# Shaping a nanobody to a helical site on a bacterial CoA-binding domain

A mostly helical surface that mixes aliphatic side chains with glutamates and a lysine poses a problem of balance: a binder must cover the nonpolar groups without stranding the charges away from water. The target here, a bacterial CoA-binding domain-containing protein, presents such a site. All structures and changes in binding described below come from computation, not experiment.

Target sequence: MSNIARILQDSRIIAIVGMSDKPERASHEVADYLLRHGYRVLPVNPALAGRDVLGQRAYATLTQAAAAVAPARIDIVDCFRKPADILPIAEEAIAVKAGCLWLQLDVINEEAAQLARAAGLDVVMDHCTKIEHRKLAVAA

Starting nanobody: EVQLVESGGGLVQAGGSLRLFCAASGFIPGKKMAAWLRQAPGKRREWVALILPTGIISYADSVKDRFTISRDNAKNTVSLQMNSLKPEDTAIYFCARRDSKNKLLWGQGTQVTVSS

Structure prediction before any mutation:
């Protein structure tokens, strides 16, 4: 079983960093998909903080989202941000002891990946959580 | 190019204490991330402690309540106070920081050996 498959199967709480409130945006579509498939989704975007998106309370920061689910952890930090923005997100994911740093399609940051792996997080880059989850449903 | 130099390592008996220091050779804005990692023989480099730019501090569970990270912006240094040391804490300890251009910098490491 692939590392990606194990991560998705073992995860329950996913934070969407770079969440959009616009239905046509990838982060919104992926969040909707994950909610429909039994994941708890925590939208993270300072611009949306305090509002509900897809019925979920949005948080300004990953730290605030982590506090809201404590003592449970965030299993996947699912990043819809450009590569230049990833290192600060990785640092915050480490600080909240998340399970995995997940960078969406076309998002690669080797510095952030090395730091997160050194902190014991799983790292996935350049993959879509929705696409990879659908592969598991077909294989079952 | 800014360089990081760790110091304060050495040999210490179990139950003892050490204080590690990380000095930068050039300017690092005081709010930049600071971290300590370690690598024991035959093991992967692992996380120890972090200060975020926001001032939030986090520790690995294995060192919580025994280690304290601090940052002295006036001296441009980061330190790690290590108390109640155990043989399992034996490792090379590395400082990590971001420079003024947000590049991740690593030090060369300082050896900490805890004898039983």
């Amino acid at each position: 079983m692939s590392n990606i498959a194990r991560i998705l199967q073992d995860s329950r709480i996913i934070a969407i960093v770079g969440m959009s409130d616009k239905p046509e945006r990838a982060s919104h579509e992926v969040a909707d998909y994950l909610l429909r498939h039994g994941y708890r989704v925590l939208p993270v975007n300072p611009a949306l903080a305090g509002r509900d998106v897809l019925g979920q309370r949005a948080y300004a920061t990953l730290t605030q989202a982590a506090a809201a689910v404590a003592p449970a952890r965030i299993d996947i930090v699912d990043c819809f941000r450009k590569p230049a923005d990833i290192l600060p997100i990785a640092e915050e994911a480490i600080a909240v002891k998340a399970g995995c740093l997940w960078l969406q399609l076309d998002v690669i940051n080797e510095e952030a990946a090395q730091l997160a792996r050194a902190a014991g997080l799983d790292v996935v880059m350049d993959h879509c959580t929705k696409i990879e989850h659908r592969k598991l449903a077909v294989a079952a | 190019e800014v360089q990081l130099v760790e110091s304060g390592g050495g040999l210490v008996q179990a139950g003892g204490s050490l204080r590690l220091f990380c000095a930068a050779s050039g300017f690092i804005p005081g709010k930049k991330m600071a971290a300590w990692l370690r690598q024991a023989p035959g093991k992967r480099r692992e996380w120890v402690a972090l200060i975020l730019p926001t001032g939030i501090i986090s520790y690995a569970d294995s060192v919580k309540d025994r280690f304290t990270i601090s940052r002295d912006n006036a001296k441009n240094t980061v330190s790690l106070q290590m108390n109640s040391l155990k043989p399992e804490d034996t490792a090379i300890y590395f400082c990590a920081r971001r420079d003024s251009k947000n590049k991740l910098l690593w030090g060369q490491g300082t050896q900490v050996t805890v004898s039983s």

Numbering is sequential along each chain and follows no antibody scheme. Each variant is compared with the current lead, initially the starting nanobody.

## 1. Leu52Thr

The nanobody's Leu52, in CDR2, packs against target Glu91, Glu92 and Ala95. Threonine here is predicted to impair binding severely. The variant has no reliably modelled placement, perhaps because a shorter, more polar side chain covers this stretch of helix poorly.

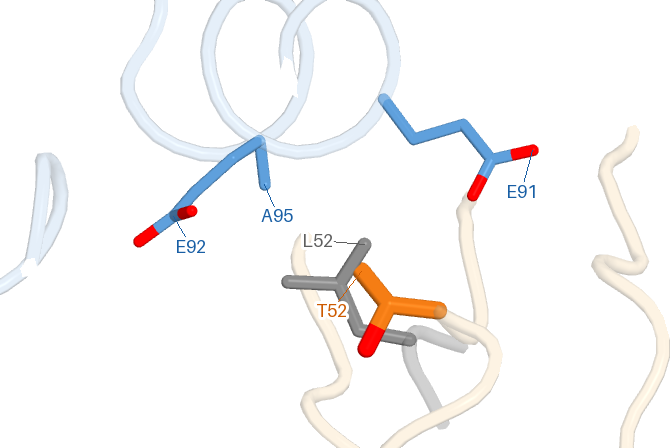
Leu52Thr beside target Glu91, Glu92 and Ala95, with the old side chain gray, the new one orange and target residues blue. These views use one predicted model apiece and draw its polar contacts as dashes; the description keeps to bonds found in a majority of the models.

## 2. Ile56Pro

Ile56, also in CDR2, rests on the target's Thr63. The substitution is predicted to impair binding, and the pose becomes uncertain. Proline may both give up that packing and constrain the loop's backbone.

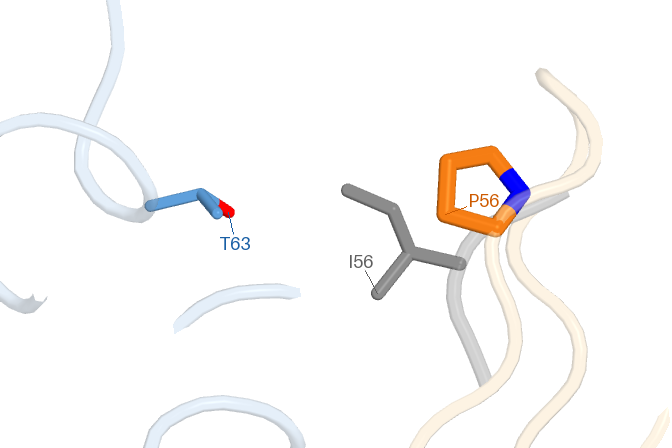
Ile56Pro beside target Thr63.

## 3. Leu50Ala

Leu50 of CDR2 lies against the target's nonpolar Ile94 and Ala95. With alanine, predicted binding is heavily impaired. No dependable complex emerges, plausibly because a methyl group leaves a hollow where leucine excluded water.

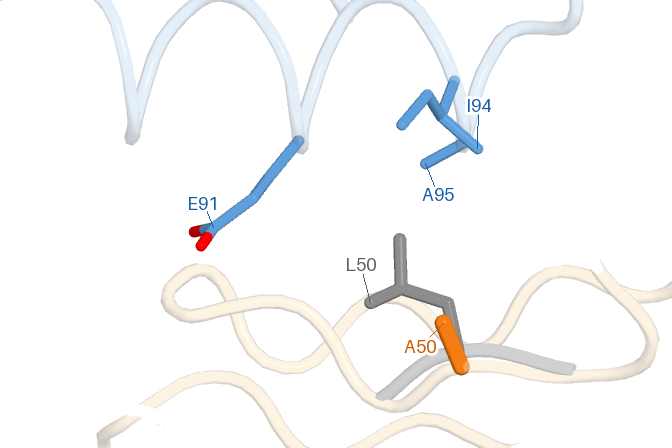
Leu50Ala, overlaid on the earlier design's pose, with target Glu91, Ile94 and Ala95.

## 4. Lys31Ser

Lys31, in CDR1, has no persistent contact with the target. Serine is predicted to improve binding, and this variant becomes the current lead. The new residue also stays clear of the target, so contacts do not explain the gain; removing a positive charge may act indirectly.

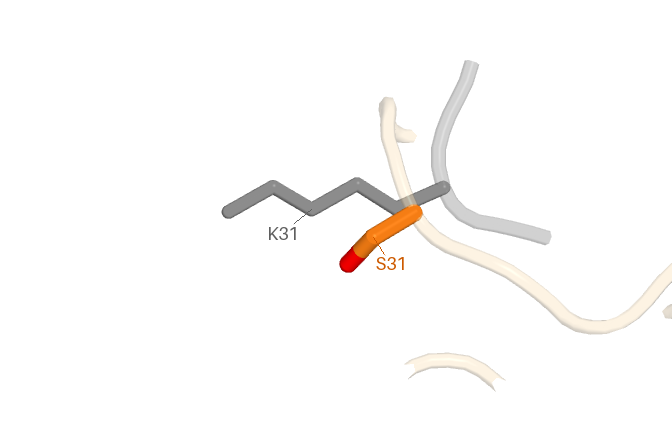
Lys31Ser, with no target residue near enough to draw.

## 5. Pro53Ser

Pro53 of CDR2 only grazes target Glu91. Replacing it with serine is predicted to improve binding greatly, and the substitution joins Ser31 in the current lead. Ser53 forms no lasting contact. Releasing proline's backbone constraint may let the loop settle more favorably.

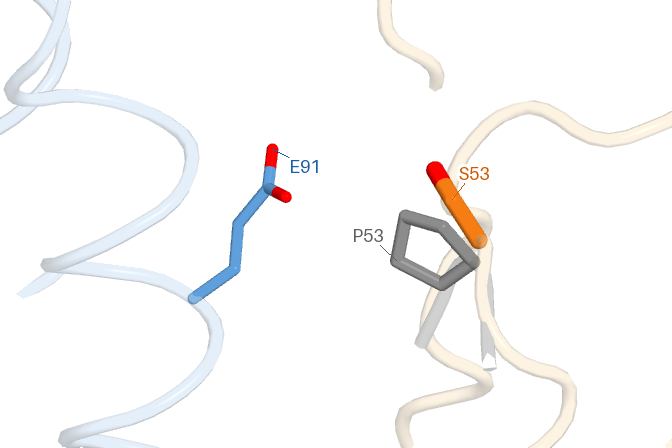
Pro53Ser near target Glu91.

## 6. Leu50Lys

In the current lead, Leu50 touches target Glu91 as well as Ile94 and Ala95. Lysine is predicted to impair binding sharply, leaving no trustworthy pose. Any attraction to Glu91 probably fails to repay the cost of placing a charge on a nonpolar patch.

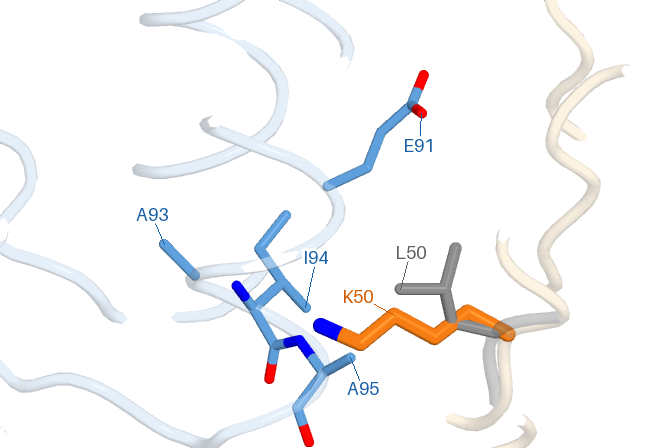
Leu50Lys, overlaid on the earlier design's pose, with target Glu91, Ala93, Ile94 and Ala95.

## 7. Leu52Tyr

Leu52 still lies across target Glu91, Glu92 and Ala95. A large impairment of binding is predicted for tyrosine, and the nanobody cannot be placed with confidence. Since both a smaller and a larger hydroxyl-bearing residue fare badly, leucine's size or its nonpolar character seems to matter.

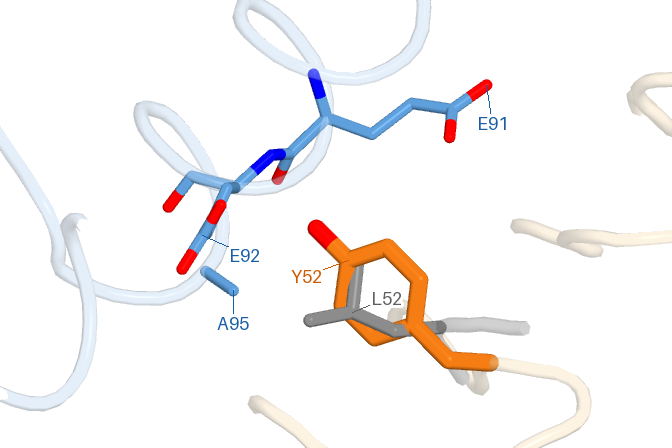
Leu52Tyr, overlaid on the earlier design's pose, with target Glu91, Glu92 and Ala95.

## 8. Leu104Phe

Leu104, in CDR3, began against target Leu115 but now packs on Leu87 and Glu111. Phenylalanine is predicted to impair binding greatly. The binding geometry is left unresolved, suggesting that hydrophobicity alone is insufficient and that a rigid, flat ring fits poorly.

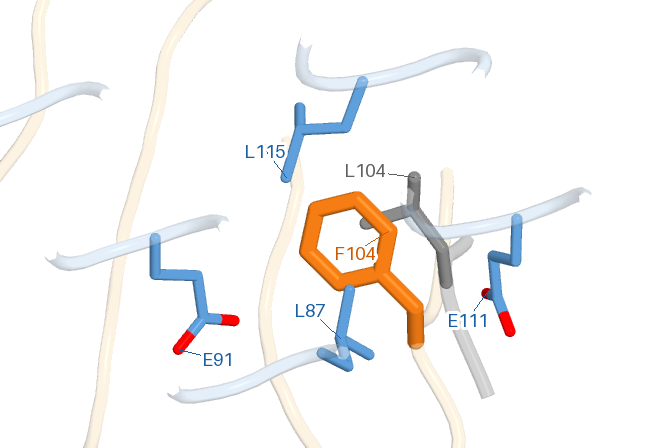
Leu104Phe among target Leu87, Glu91, Glu111 and Leu115.

## 9. Leu104Gln

Glutamine replaces the same leucine, which contacts target Leu87 and Glu111, with a polar residue of similar bulk. Predicted binding is again badly impaired, with no well-defined complex. An amide is probably a poor partner for the hydrocarbon of Leu87.

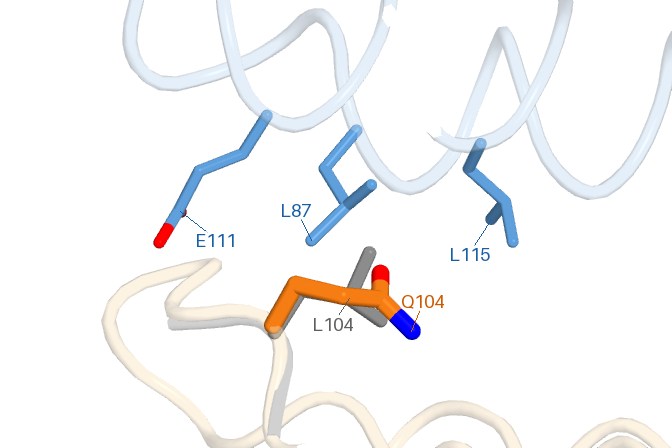
Leu104Gln, overlaid on the earlier design's pose, with target Leu87, Glu111 and Leu115.

## 10. Leu104Ala

Alanine trims the side chain that meets target Leu87 and Glu111 to a methyl group. This too is predicted to impair binding strongly. Ala104 only brushes those residues, so the position appears to need leucine's reach along with its shape and nonpolarity.

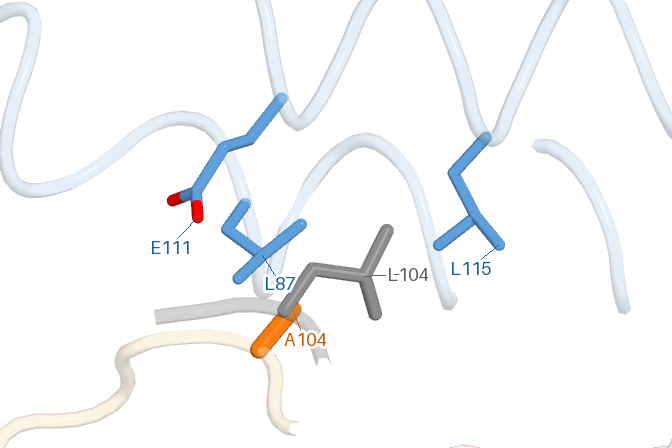
Leu104Ala with target Leu87, Glu111 and Leu115.

## 11. Tyr59Trp

Tyr59 of CDR2 hydrogen-bonds through its backbone to target Lys97. Tryptophan is predicted to improve binding and is carried into the current lead. The backbone bond persists, as it needs no particular side chain, while the nanobody's Leu50 loses touch with Glu91. Neither observation accounts for the gain.

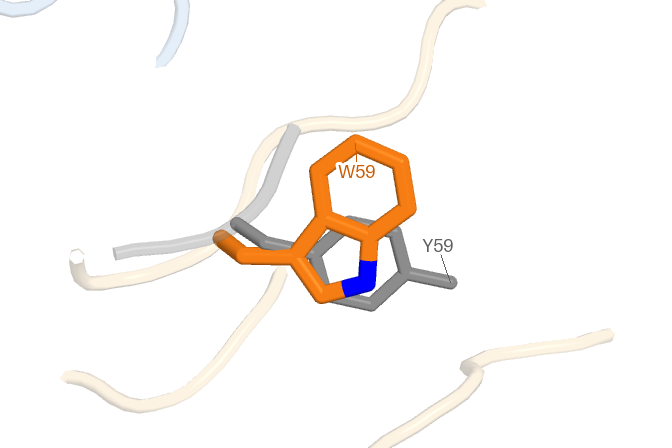
Tyr59Trp, with no target residue close enough to show.

## 12. Ser31Asp

Ser31, introduced earlier in CDR1, makes no steady target contact. With aspartate, binding is predicted to improve further, giving a new current lead. Asp31 likewise has no partner, and the nanobody's Leu52 loses its packing on Glu91, Glu92 and Ala95. The progression from lysine through serine to aspartate suggests a preference for negative charge, though the contacts offer no explanation.

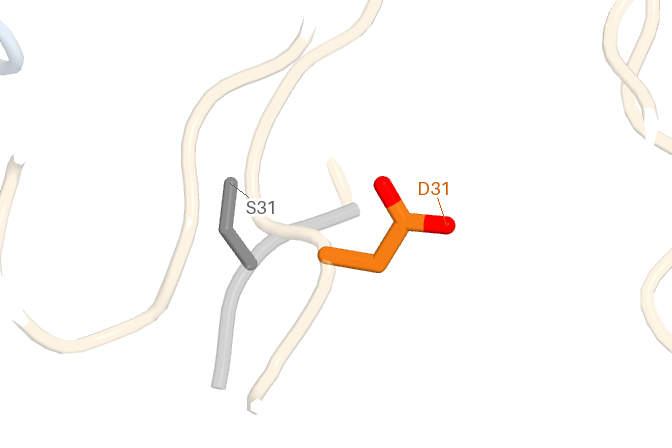
Ser31Asp, with no target residue within drawing range.

## 13. Leu50Glu

Leu50 continues to cover target Ile94 and Ala95. Glutamate is predicted to impair binding drastically, and no credible pose results. A carboxylate would face nonpolar groups and might also repel Glu91. Together with the alanine and lysine variants, this points to a need for substantial, uncharged bulk.

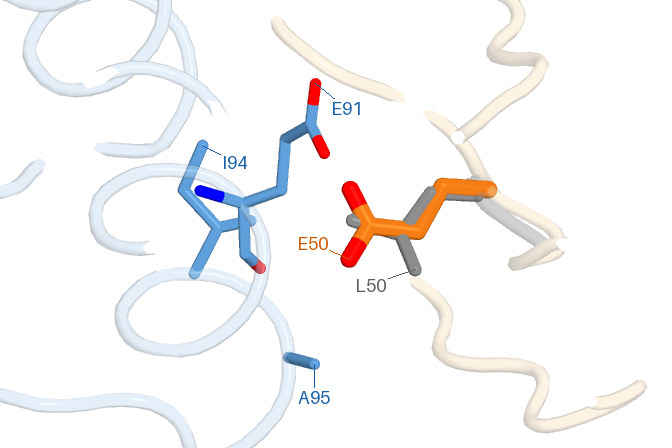
Leu50Glu, overlaid on the earlier design's pose, with target Glu91, Ile94 and Ala95.

## 14. Ser58Lys

Ser58 of CDR2 packs on target Ala95 and hydrogen-bonds to its backbone. The change to lysine is predicted to impair binding considerably. Lys58 still touches Ala95 but lacks the hydrogen bond; the nanobody's Leu50 also parts from Ile94 and Ala95, and its framework Trp47 from Lys97. The short hydroxyl side chain probably helps seat its neighbors.

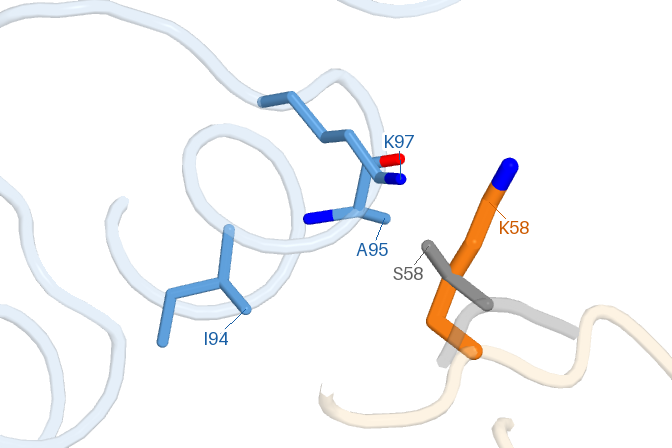
Ser58Lys with target Ile94, Ala95 and Lys97.

## 15. Met33Lys

Met33, in CDR1, packs against target Glu91. For lysine, the prediction is a steep impairment of binding, with the pose in doubt. Despite the opposite charges, Glu91 already pairs with the nanobody's Arg98, and a second cation may be costly to bury nearby.

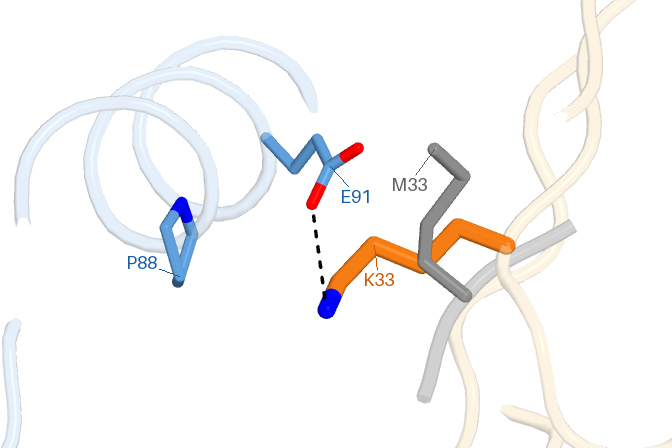
Met33Lys near target Pro88 and Glu91.

## 16. Met33Tyr

Tyrosine puts an aromatic ring where Met33 meets target Glu91. Predicted binding is essentially unchanged, so the current lead keeps methionine. Tyr33 retains the packing, while the nanobody's Leu52 regains Glu91 and Ala95 and its Leu104 reaches Leu115. The position seems to accept different uncharged, bulky groups, and the added contacts bring no evident benefit.

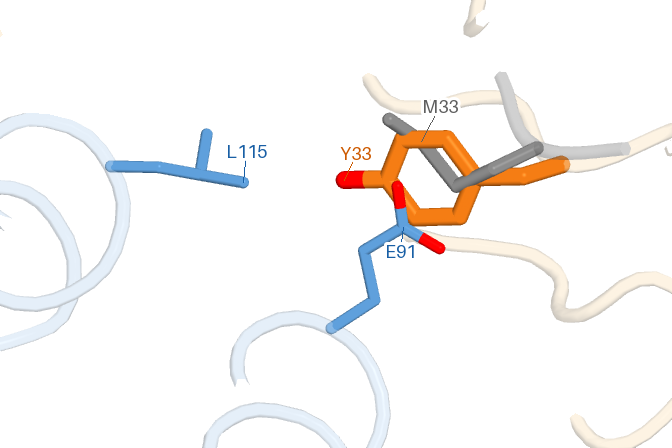
Met33Tyr with target Glu91 and Leu115.

## 17. Ser53Ala

Ser53 of CDR2 has no stable contact with the target. Alanine is predicted to leave binding about the same, and serine stays. Ala53 also lacks a partner, although the nanobody's Leu52 recovers its packing on Glu91, Glu92 and Ala95. The earlier gain here therefore probably came from removing proline rather than adding a hydroxyl.

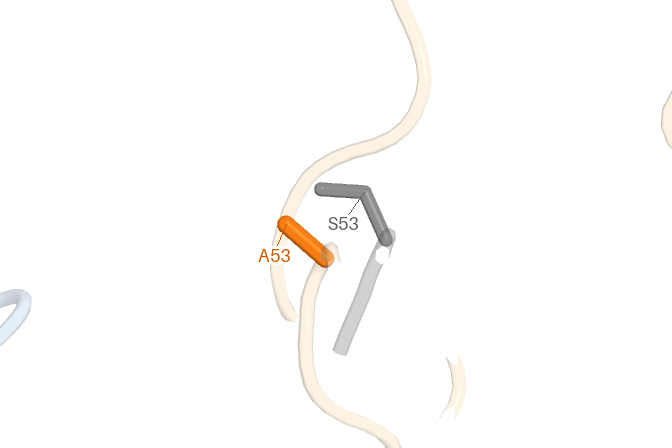
Ser53Ala, with no target residue near enough to appear.

## 18. Ser58Pro

Proline removes the hydroxyl with which Ser58 bonds to the backbone of target Ala95. Binding is predicted to be severely impaired. Pro58 packs on Ala95 without that bond, the nanobody's Leu50 leaves Ala95, and its Trp47 and Trp59 lose their contacts with Lys97. As with lysine, losing the hydroxyl seems to unsettle the surrounding interface, and proline may also distort the backbone.

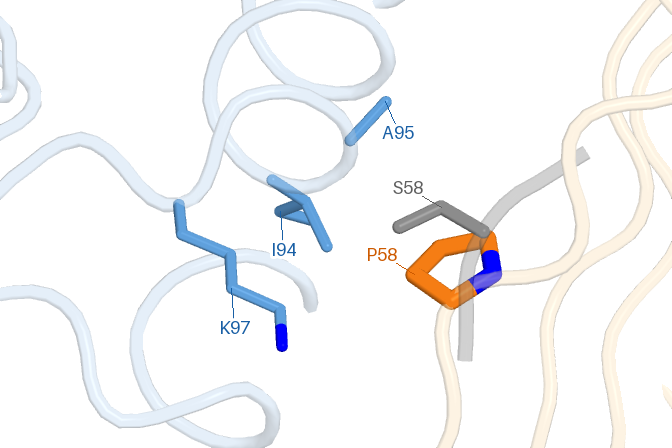
Ser58Pro with target Ile94, Ala95 and Lys97.

## What the predictions favor at this site

The best design carries Lys31Asp/Pro53Ser/Tyr59Trp. It has a confidently modelled interface and is predicted to bind far better than the starting nanobody.

Final sequence: EVQLVESGGGLVQAGGSLRLFCAASGFIPGDKMAAWLRQAPGKRREWVALILSTGIISWADSVKDRFTISRDNAKNTVSLQMNSLKPEDTAIYFCARRDSKNKLLWGQGTQVTVSS

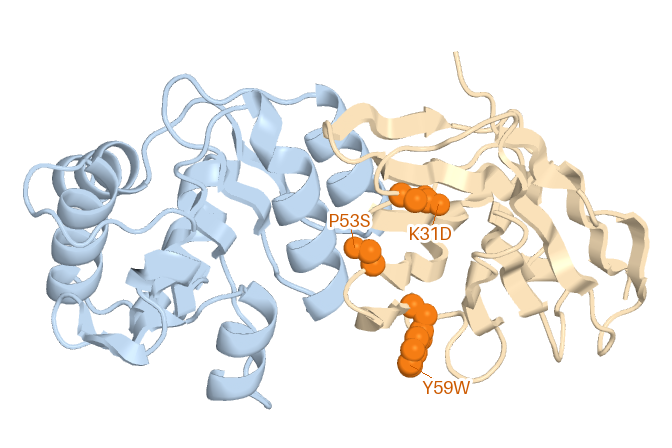
The final complex, with the target pale blue, the nanobody pale orange and side chains that differ from the start as orange spheres.

The predictions favor fitted nonpolar packing supported by well-placed polar bonds. The nanobody needs leucine-like side chains at position 50, over target Ile94 and Ala95, and at 104, against Leu87. Leucine is also preferred at 52, although its contacts come and go. Serine at 58 supplies the hydrogen bond to the Ala95 backbone, isoleucine at 56 covers Thr63, and methionine or tyrosine at 33 packs on Glu91.

Other modelled contacts involve nanobody residues that were never varied, so their importance is untested. Arg98 and Asp61 form salt bridges with target Glu91 and Lys97, respectively. Trp47 packs on Ile94, Lys97 and Ala119 and shares a backbone hydrogen bond with Ala118, while Leu37 meets Leu115 and Asn102 bonds to the Ala84 backbone.

The predicted gains come from side chains with no steady target contact: aspartate at 31, a small residue in place of proline at 53, and tryptophan at 59, whose backbone holds Lys97. The predictions argue against charge at 50, lysine at 33 or 58, proline at 53, 56 or 58, and shrinking the leucines at 50, 52 and 104 or making the latter two aromatic or polar.